Fitting an antibody Fv to a helical site on an Acinetobacter efflux protein

A helical surface that mixes charged, polar and nonpolar side chains poses a chemical problem: a binder must cover the nonpolar parts while compensating the polar groups for the water they lose. The target here presented such a surface. It was an RND efflux pump membrane fusion protein barrel-sandwich domain-containing protein from Acinetobacter, or possibly one domain of it.

Target sequence: MIREQIENKQKQMGVLSQRRATTVRTKELYQEQYKLGTRTVVDLLNAEQAIHSAAQEIESARYDIYSAIVQYIQVTGRTRDIYALNSISIQGFEVQP

Starting Fv: VH: QVQLVQSGAEVKKPGSSVKVSCKASGYTFTGLRANWVRQAPGQGLEWMGWIDTDTDVTYYNPKFKGRVTITADKSTSTAYMELSSLRSEDTAVYYCAREGKRTYLGYWGQGTTVTVSS VL: DIVMTQSPDSLAVSLGERATINCRSSQSLLTEFDVNLLEWYQQKPGQPPKLLIYKASLRASGVPDRFSGSGSGTDFTLTISSLQAEDVAVYYCFHDYTPPPTFGGGTKVEIK

The predicted pose of the binder on its target:
């Protein structure tokens, strides 16, 4: 249950990371087009806002993962199972009994 | 001038692991993702996963069921891919590919041939 | 996962003639910023893939004018307006719209 939730949130964070990266590359194209007069500053600002929104969602997802790990420890008391969640990019959390 | 140089060819036995390196030069290493793509003999291209070299966030193709691990070393501008529990169907050329400024797989390494045989 | 379907699997074209390769995605690759997250690669025997086209229609640096990409949403086309001997290769479409990014099955182009 909680392990599955953590894995789903990690996957979601990966999707958000990719979306942010693709939007950054779109902004790079827009900046060139702006220099050539074929793109507006509004388009650049919209791209920037989307980049910032994605970054905020990524940080929210990190917090959700951290919260889920803490909840898992509190419910089970199993710090060793945290190390078994090797797909998490955030370092393992260990609780002394 | 961007260059991606991969480690040399490897011959491995089934059940073992292989770790392929990809060193970047002339390229901003951090903040851009490194991808790994493989190609079995006579087959198409298969995406394996990526790492964001700034945050170390990874995303893996579920086909590999946790057998693939992708890492990066900022101090040497090198990305790594490790594939464990090798099987004969893992025989392939393994490519690293990196993001460009406006492109996704804009830069490719020369490829590393991994042969898995008993 | 987004499925990328290329057609034909192979084609033979006379030197100087037009080659047309189609790619269809199982869902739209068009973003809210009016760009399609589709790339085309060329792979010659014994070589790594080389980027030809990004964002469906933009040529990468150093790519000859005879290569062009078109299409939007789910249907895309790579066109070689006048096939040259050095264009004998396998061509792949690819998307990075959502993970996992996936390749088409490839189209082998040969001289007739």
């Amino acid at each position: 249950m909680i392990r599955e939730q953590i894995e789903n949130k990690q996957k979601q964070m990966g999707v958000l990371s990719q979306r942010r990266a693709t939007t950054v590359r779109t902004k790079e194209l827009y900046q060139e087009q702006y220099k050539l007069g074929t793109r507006t500053v509004v388009d650049l600002l919209n791209a920037e806002q989307a980049i910032h929104s994605a970054a905020q969602e990524i940080e929210s997802a990190r917090y959700d993962i951290y919260s889920a790990i803490v909840q898992y420890i509190q419910v089970t008391g199993r710090t060793r199972d945290i190390y078994a969640l090797n797909s998490i990019s955030i370092q393992g959390f260990e609780v002394q009994p | 001038q961007v260059q991606l140089v991969q480690s040399g060819a490897e011959v491995k036995k089934p059940g073992s692991s292989v770790k392929v390196s990809c060193k970047a030069s002339g390229y901003t290493f951090t903040g851009l993702r490194a991808n790994w793509v493989r190609q079995a003999p006579g087959q198409g291209l298969e995406w394996m996963g990526w790492i964001d070299t700034d945050t170390d966030v990874t995303y893996y193709n579920p086909k590999f069921k946790g057998r693939v691990t992708i890492t990066a070393d900022k101090s040497t501008s090198t990305a790594y891919m490790e594939l464990s529990s090798l099987r004969s169907e893992d025989t392939a050329v393994y490519y690293c590919a990196r993001e460009g400024k406006r492109t996704y797989l804009g830069y490719w390494g020369q490829g590393t041939t991994v042969t898995v045989s008993s | 996962d987004i499925v990328m379907t290329q057609s034909p699997d192979s084609l033979a074209v006379s030197l100087g003639e037009r080659a047309t390769i189609n790619c269809r995605s199982s869902q739209s690759l068009l973003t809210e910023f009016d760009v399609n997250l589709l790339e085309w690669y060329q792979q010659k025997p014994g070589q790594p893939p080389k980027l030809l086209i990004y964002k469906a229609s933009l040529r990468a640096s150093g790519v000859p004018d005879r290569f062009s990409g078109s299409g939007s949403g789910t249907d895309f086309t790579l066109t070689i307006s006048s096939l040259q001997a050095e264009d004998v290769a396998v061509y792949y479409c690819f998307h990075d719209y959502t993970p996992p990014p996936t390749f088409g099955g490839g189209t082998k182009v040969e001289i007739k």

The prefixes H: and L: mark the binder's heavy and light chains, and target residues have no prefix. Numbering is sequential along each chain. All structures and outcomes were computed from models of the interface, and none was measured. Each step made substitutions in the best design so far, called the template.

1. The binder was changed by H:V57P/H:Y104E/L:D34F, and the predicted result was a large impairment of binding. In the template, H:Val57 lay against Met13, H:Tyr104 lay against Arg25, and L:Asp34 only grazed Tyr30. The variant could not be placed reliably on the target, so its contacts were unknown. Proline restricts the backbone and may have distorted CDR-H2, but its effect could not be separated from the others. The starting design remained the template.

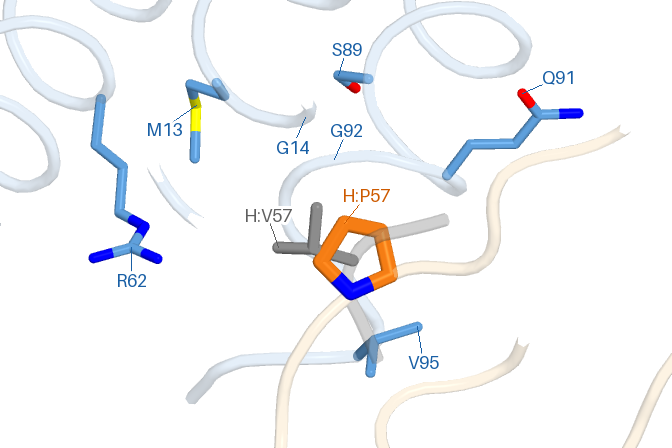
H:V57P is shown near Met13, Gly14 and Arg62, with the old side chain in gray, the new one in orange and target residues in blue. Throughout, dashed lines are the polar contacts of just the one model drawn; the discussion ignores those that don't recur across predictions.

2. With H:T55V/H:K101R/L:T98H, binding was expected to increase relative to the template. H:Thr55 had scarcely reached Arg62, whereas H:Val55 rested against Arg20 and Ile58 and made a backbone hydrogen bond to Arg62. L:His98 exchanged threonine's marginal contact with Gln18 for packing against Val15. H:Arg101 only brushed Arg25 and Glu28, although lysine had lain against the latter. Hydrogen bonds also appeared between H:Arg33 and Gln18 and, through backbone, between H:Asp56 and Arg62. The added packing and bonding plausibly helped, though no single substitution could be credited. All three were carried forward.

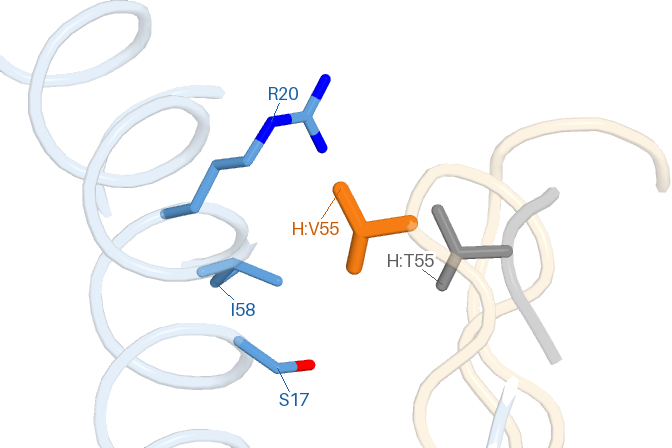
H:T55V is shown with Ser17, Arg20 and Ile58, the earlier binder superimposed on the variant's pose.

3. The H:D52Q/H:D56L/L:D96N variant was assessed, and its modelled binding was far weaker than the template's. H:Asp52 had hydrogen-bonded to Ser17, and H:Asp56 had made a backbone hydrogen bond to Arg62. L:Asp96 had combined a backbone hydrogen bond to Gln18 with a salt bridge to Arg25. No dependable complex emerged. Removing three carboxylates facing an arginine-rich surface probably spoiled the match of charges.

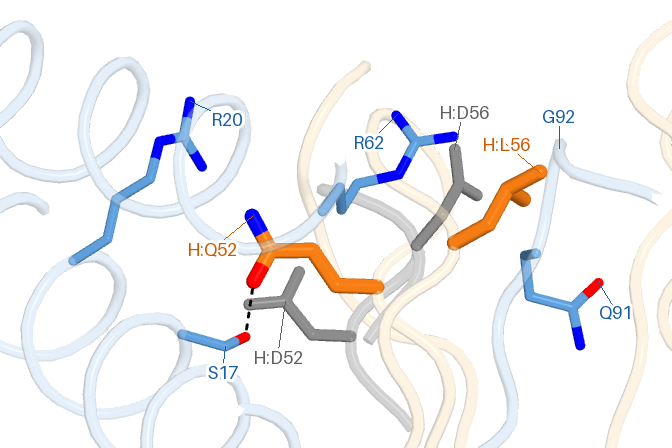
H:D56L and H:D52Q are shown with Ser17, Arg20 and Arg62.

4. For H:V55Y/H:T58S, the prediction was a neutral change. H:Tyr55 kept valine's contacts with Arg20, Ile58 and Arg62, suggesting room for a ring. H:Ser58 lost threonine's hydrogen bonds to Gln91. Also lost were the packing of H:Trp50 against Gln18, the H:Asp54 salt bridge to Arg20 and the H:Asp56 bond to Arg62. The contacts did not explain why these losses cost so little. The template was retained.

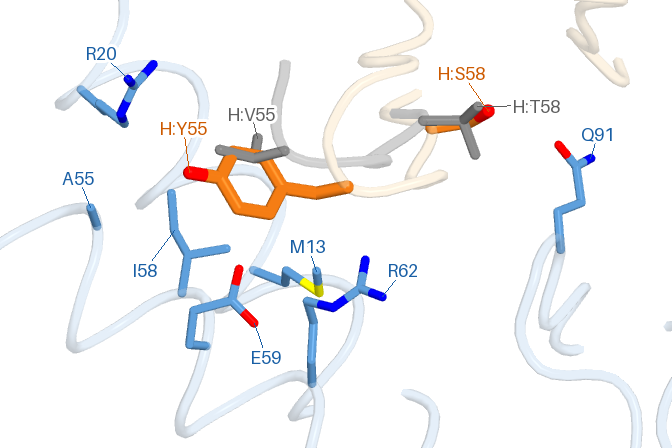
H:V55Y and H:T58S are shown with Arg20, Ile58, Arg62 and Gln91.

5. The binder was changed by H:R101Y/H:R102V/H:Y104N, and a severe impairment of predicted binding followed. In the template's CDR-H3, H:Arg101 made only glancing contacts, but H:Arg102 lay across Glu28 and Leu29 and formed a salt bridge with Glu32, while H:Tyr104 leaned on Arg25. The variant's position on the target was uncertain. Losing both positive charges beside the two glutamates was one possible cause.

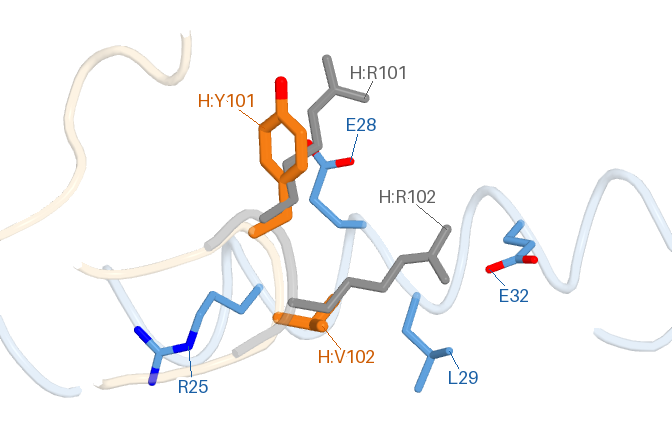
H:R101Y and H:R102V are shown with Arg25, Glu28, Leu29 and Glu32, the variant superimposed on the earlier design's pose.

6. Once H:R33Y/H:D52E/H:T103K was introduced, binding was expected to fall far below the template's. H:Arg33 had hydrogen-bonded to Gln18 and packed against it and Ala21, H:Asp52 had bonded to Ser17, and H:Thr103 had just reached Arg25. With no trustworthy model of the new complex, the cause could only be inferred. Both hydrogen bonds may have been disturbed, and the lysine may have been repelled by Arg25.

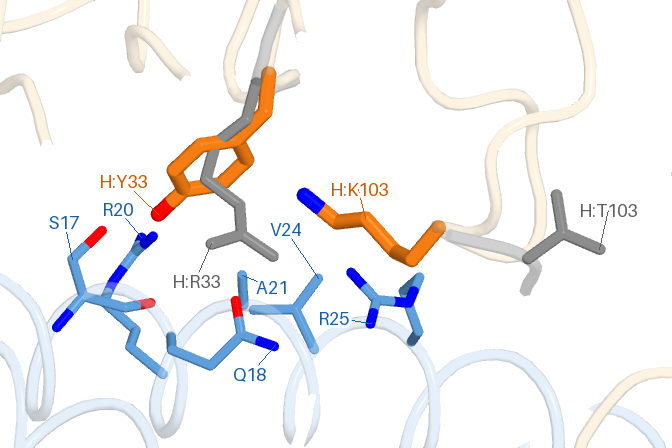
H:R33Y and H:T103K are shown with Gln18, Ala21 and Arg25, the variant superimposed on the earlier design's pose.

7. The L:P99H variant was assessed, and its computed binding was much weaker than the template's. L:Pro99 in CDR-L3 had nestled against Val15 and Gln18, and this substitution alone left the Fv without a well-defined placement. Proline offers a compact nonpolar surface and holds the backbone in shape. The larger, more polar histidine probably did neither.

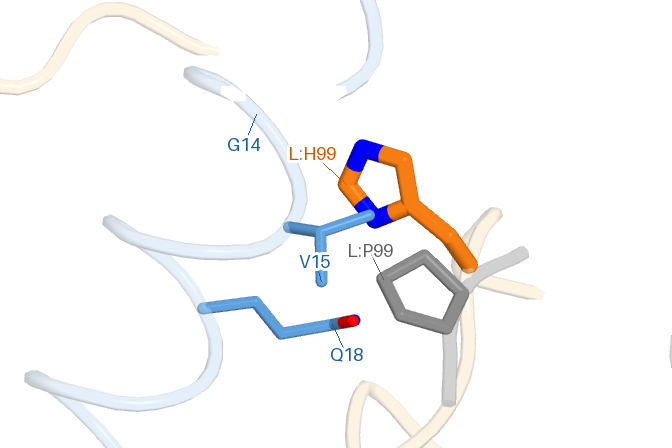
L:P99H is shown with Gly14, Val15 and Gln18.

8. For H:V57Q/H:Y104D, the prediction was a setback. H:Gln57 preserved valine's packing against Met13 and Ser17, and H:Asp104 replaced tyrosine's packing against Arg25 with a salt bridge. However, H:Arg33 lost its hydrogen bond to Gln18. The new ion pair may not have repaid the cost of dehydrating a carboxylate, or the polar amide may have suited Met13 poorly. Neither substitution was kept.

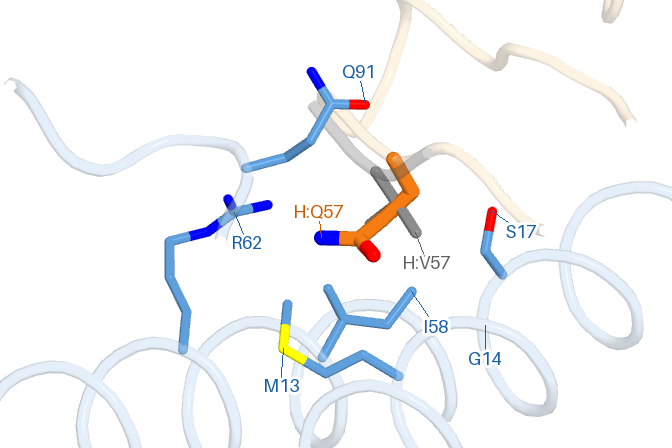
H:V57Q is shown with Met13, Gly14 and Ser17.

9. The binder was changed by H:V55N, with no net effect on predicted binding. Valine's packing against Arg20 and Ile58 and its backbone bond to Arg62 gave way to faint contacts with Ile58 and Arg62. The hydrogen bonds from H:Arg33 to Gln18 and H:Asp56 to Arg62 also disappeared. These contacts, all gained in step 2, thus seemed less important than they had looked. Valine stayed in the template.

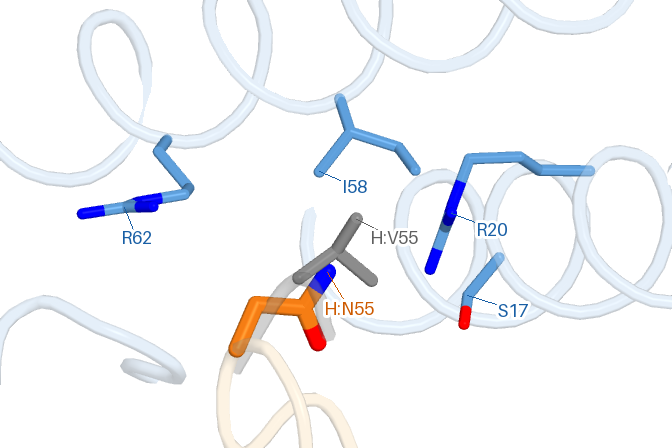
H:V55N is shown with Ser17, Arg20, Ile58 and Arg62.

10. With H:D52E, binding was expected to decrease sharply relative to the template. Glutamate kept aspartate's hydrogen bond to Ser17 and added a salt bridge to Arg20. Meanwhile, Arg20 lost its salt bridge with H:Asp54 and its packing with H:Val55, and H:Asp56 lost its bond to Arg62. Since the charge was unchanged, the extra methylene group apparently upset the fit of CDR-H2. It may also have contributed to the outcome of step 6.

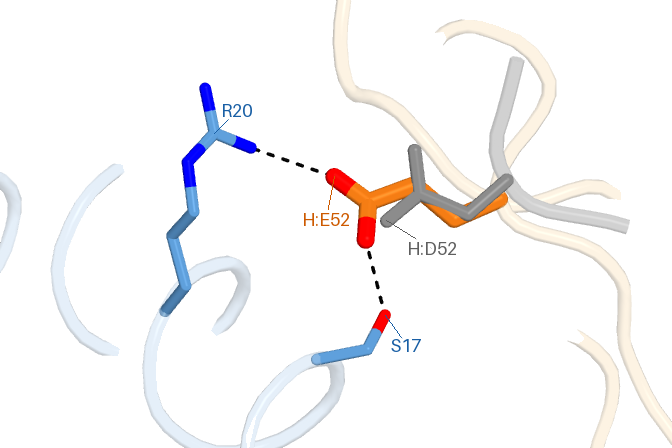
H:D52E is shown with Ser17 and Arg20.

11. The H:Y104A variant was assessed, and its predicted binding was stronger than the template's. Tyrosine had pressed against Arg25, while alanine hardly reached it, so the contacts alone did not explain the gain. Arg25 already had acidic partners in H:Glu99 and L:Asp96, and a small side chain may have eased crowding without burying another polar group. This reading was compatible with the poorer variants containing glutamate, asparagine or aspartate here, although each had other substitutions. H:Ala104 entered the template.

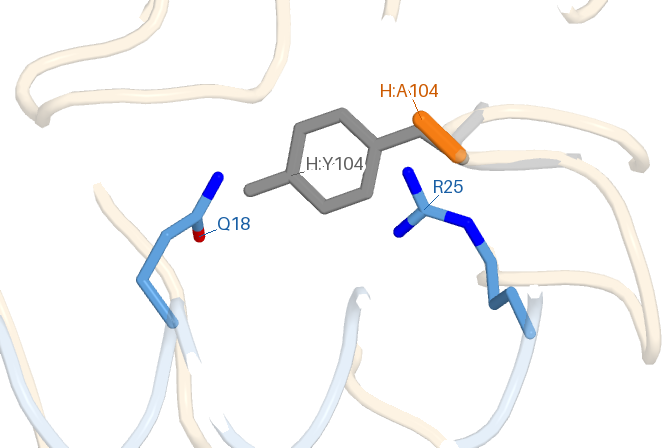
H:Y104A is shown with Gln18 and Arg25.

12. For H:D54Y/L:L37R, the prediction was a major setback. H:Tyr54 lay against Arg20 but could not reproduce aspartate's salt bridge, a role that H:Asp52 took up. L:Arg37 kept leucine's contact with Thr22 while bringing a positive charge close to Arg25. Packing was also lost between H:Arg102 and Leu29 and between L:Phe33 and Asn46. Charge repulsion was a likely contributor, though the loss of H:Asp54 could also have mattered.

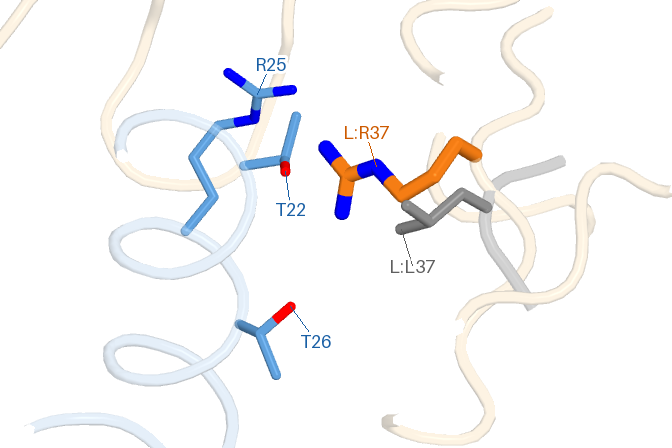
L:L37R is shown with Thr22, Arg25 and Thr26.

13. The binder was changed by H:Y59W/H:R101D/L:L37R, and modelled binding was greatly impaired. H:Trp59 added Val15 to tyrosine's contacts with Lys11 and Gly14. H:Arg101 formed a salt bridge with Glu28 in this template, whereas aspartate merely skimmed Glu28 and Arg25. L:Arg37 again met Thr22 and sat near Arg25, and packing was lost elsewhere at Arg25, Glu32 and Asn46. Mismatched charges offered a reasonable explanation, although L:L37R was never tested alone.

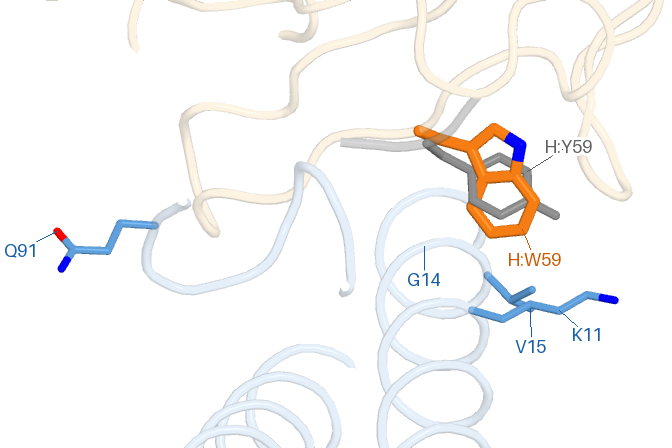
H:Y59W is shown with Lys11, Gly14 and Val15.

14. Once H:R102F/L:T31D was introduced, binding was expected to rise above the template's. H:Arg102 had packed against Leu29 and Glu32 and formed a salt bridge with the latter. H:Phe102 covered Glu28, Leu29 and Glu32, while H:Arg101 gained packing and a salt bridge with Glu32. L:Asp31 lightly touched Thr26, where threonine had made no consistent contact. CDR-H3 seemed to have divided its work, with a ring covering the leucine and an arginine pairing with the glutamates, but a contribution from L:Asp31 could not be excluded. Both substitutions were carried forward.

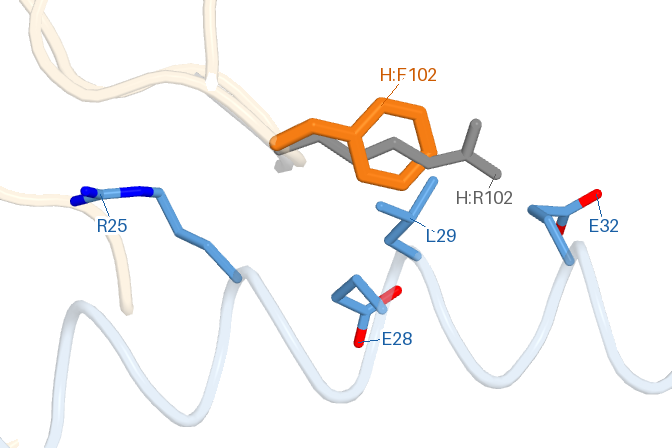
H:R102F is shown with Arg25, Glu28, Leu29 and Glu32.

15. The H:V57F variant was assessed, and its computed binding was on par with the template's. Phenylalanine kept valine's contact with Met13 and exchanged Ser17 for Gly14. At the same time, H:Trp50 lost its packing against Gly14, and H:Tyr59 against Lys11. The ring appeared to gain ground only at its neighbors' expense, and valine was retained.

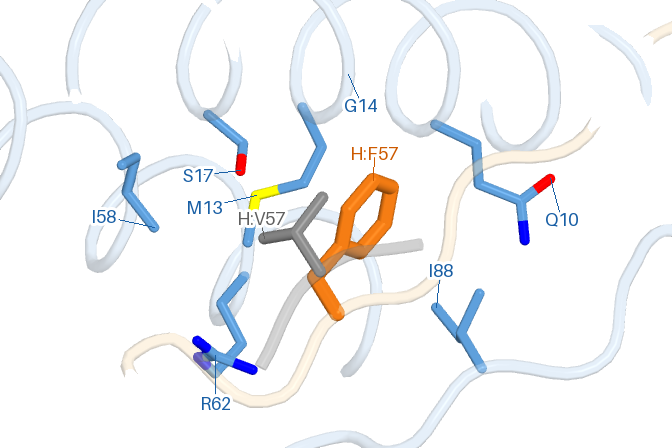
H:V57F is shown with Met13, Gly14 and Ser17.

16. For H:A34V, the prediction was a neutral change. Neither alanine nor valine at this CDR-H1 position made a lasting contact with the target, so the added bulk presumably left the interface undisturbed. The template was unchanged.

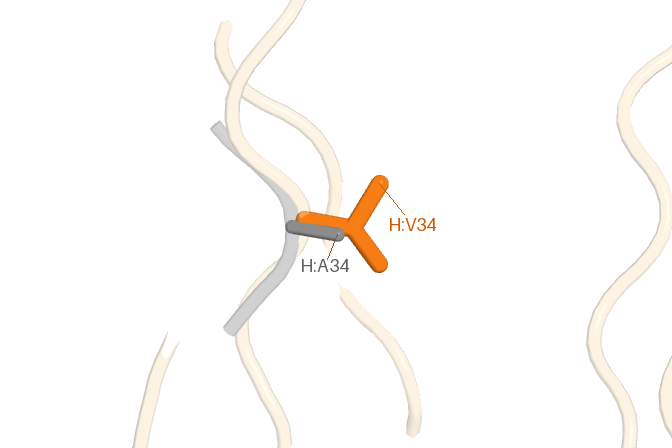
H:A34V is shown with no target residue near enough to be drawn.

The best design was the one from step 14, predicted to bind far better than the starting Fv. It carried H:T55V/H:K101R/H:R102F/H:Y104A/L:T31D/L:T98H.

Final Fv: VH: QVQLVQSGAEVKKPGSSVKVSCKASGYTFTGLRANWVRQAPGQGLEWMGWIDTDVDVTYYNPKFKGRVTITADKSTSTAYMELSSLRSEDTAVYYCAREGRFTALGYWGQGTTVTVSS VL: DIVMTQSPDSLAVSLGERATINCRSSQSLLDEFDVNLLEWYQQKPGQPPKLLIYKASLRASGVPDRFSGSGSGTDFTLTISSLQAEDVAVYYCFHDYHPPPTFGGGTKVEIK

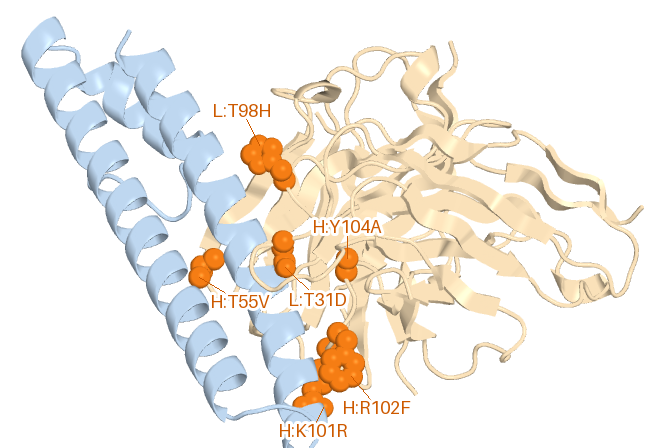
The whole final complex is shown with the target in pale blue, the binder in pale orange and the side chains that differ from the start as orange spheres.

The predictions favored a binder whose charges complemented the target's locally. Acidic H:Asp54 faced Arg20, H:Glu99 and L:Asp96 faced Arg25, and basic H:Arg101 paired with Glu28 and Glu32. Aromatic and aliphatic side chains supplied much of the packing: H:Trp50, H:Val57 and H:Tyr59 along the stretch from Lys11 to Gln18, L:Leu37 on Thr22, H:Phe102 and L:Leu58 on Leu29, and L:Phe33 among Thr23, Thr26, Asn46, Ala47 and Ala50.

The clearest preferences came from single substitutions, which favored a short aspartate at H:52 beside Ser17, proline at L:99 against Val15 and Gln18, and a small alanine at H:104 near Arg25. Position H:55 tolerated varied side chains, and H:57 accepted valine or phenylalanine. The predictions argued against lengthening H:Asp52 or replacing L:Pro99 with histidine. With less certainty, since the substitutions came in groups, they also argued against bringing more positive charge toward Arg25, stripping carboxylates from the interface, or leaving Glu28 and Glu32 without a basic partner.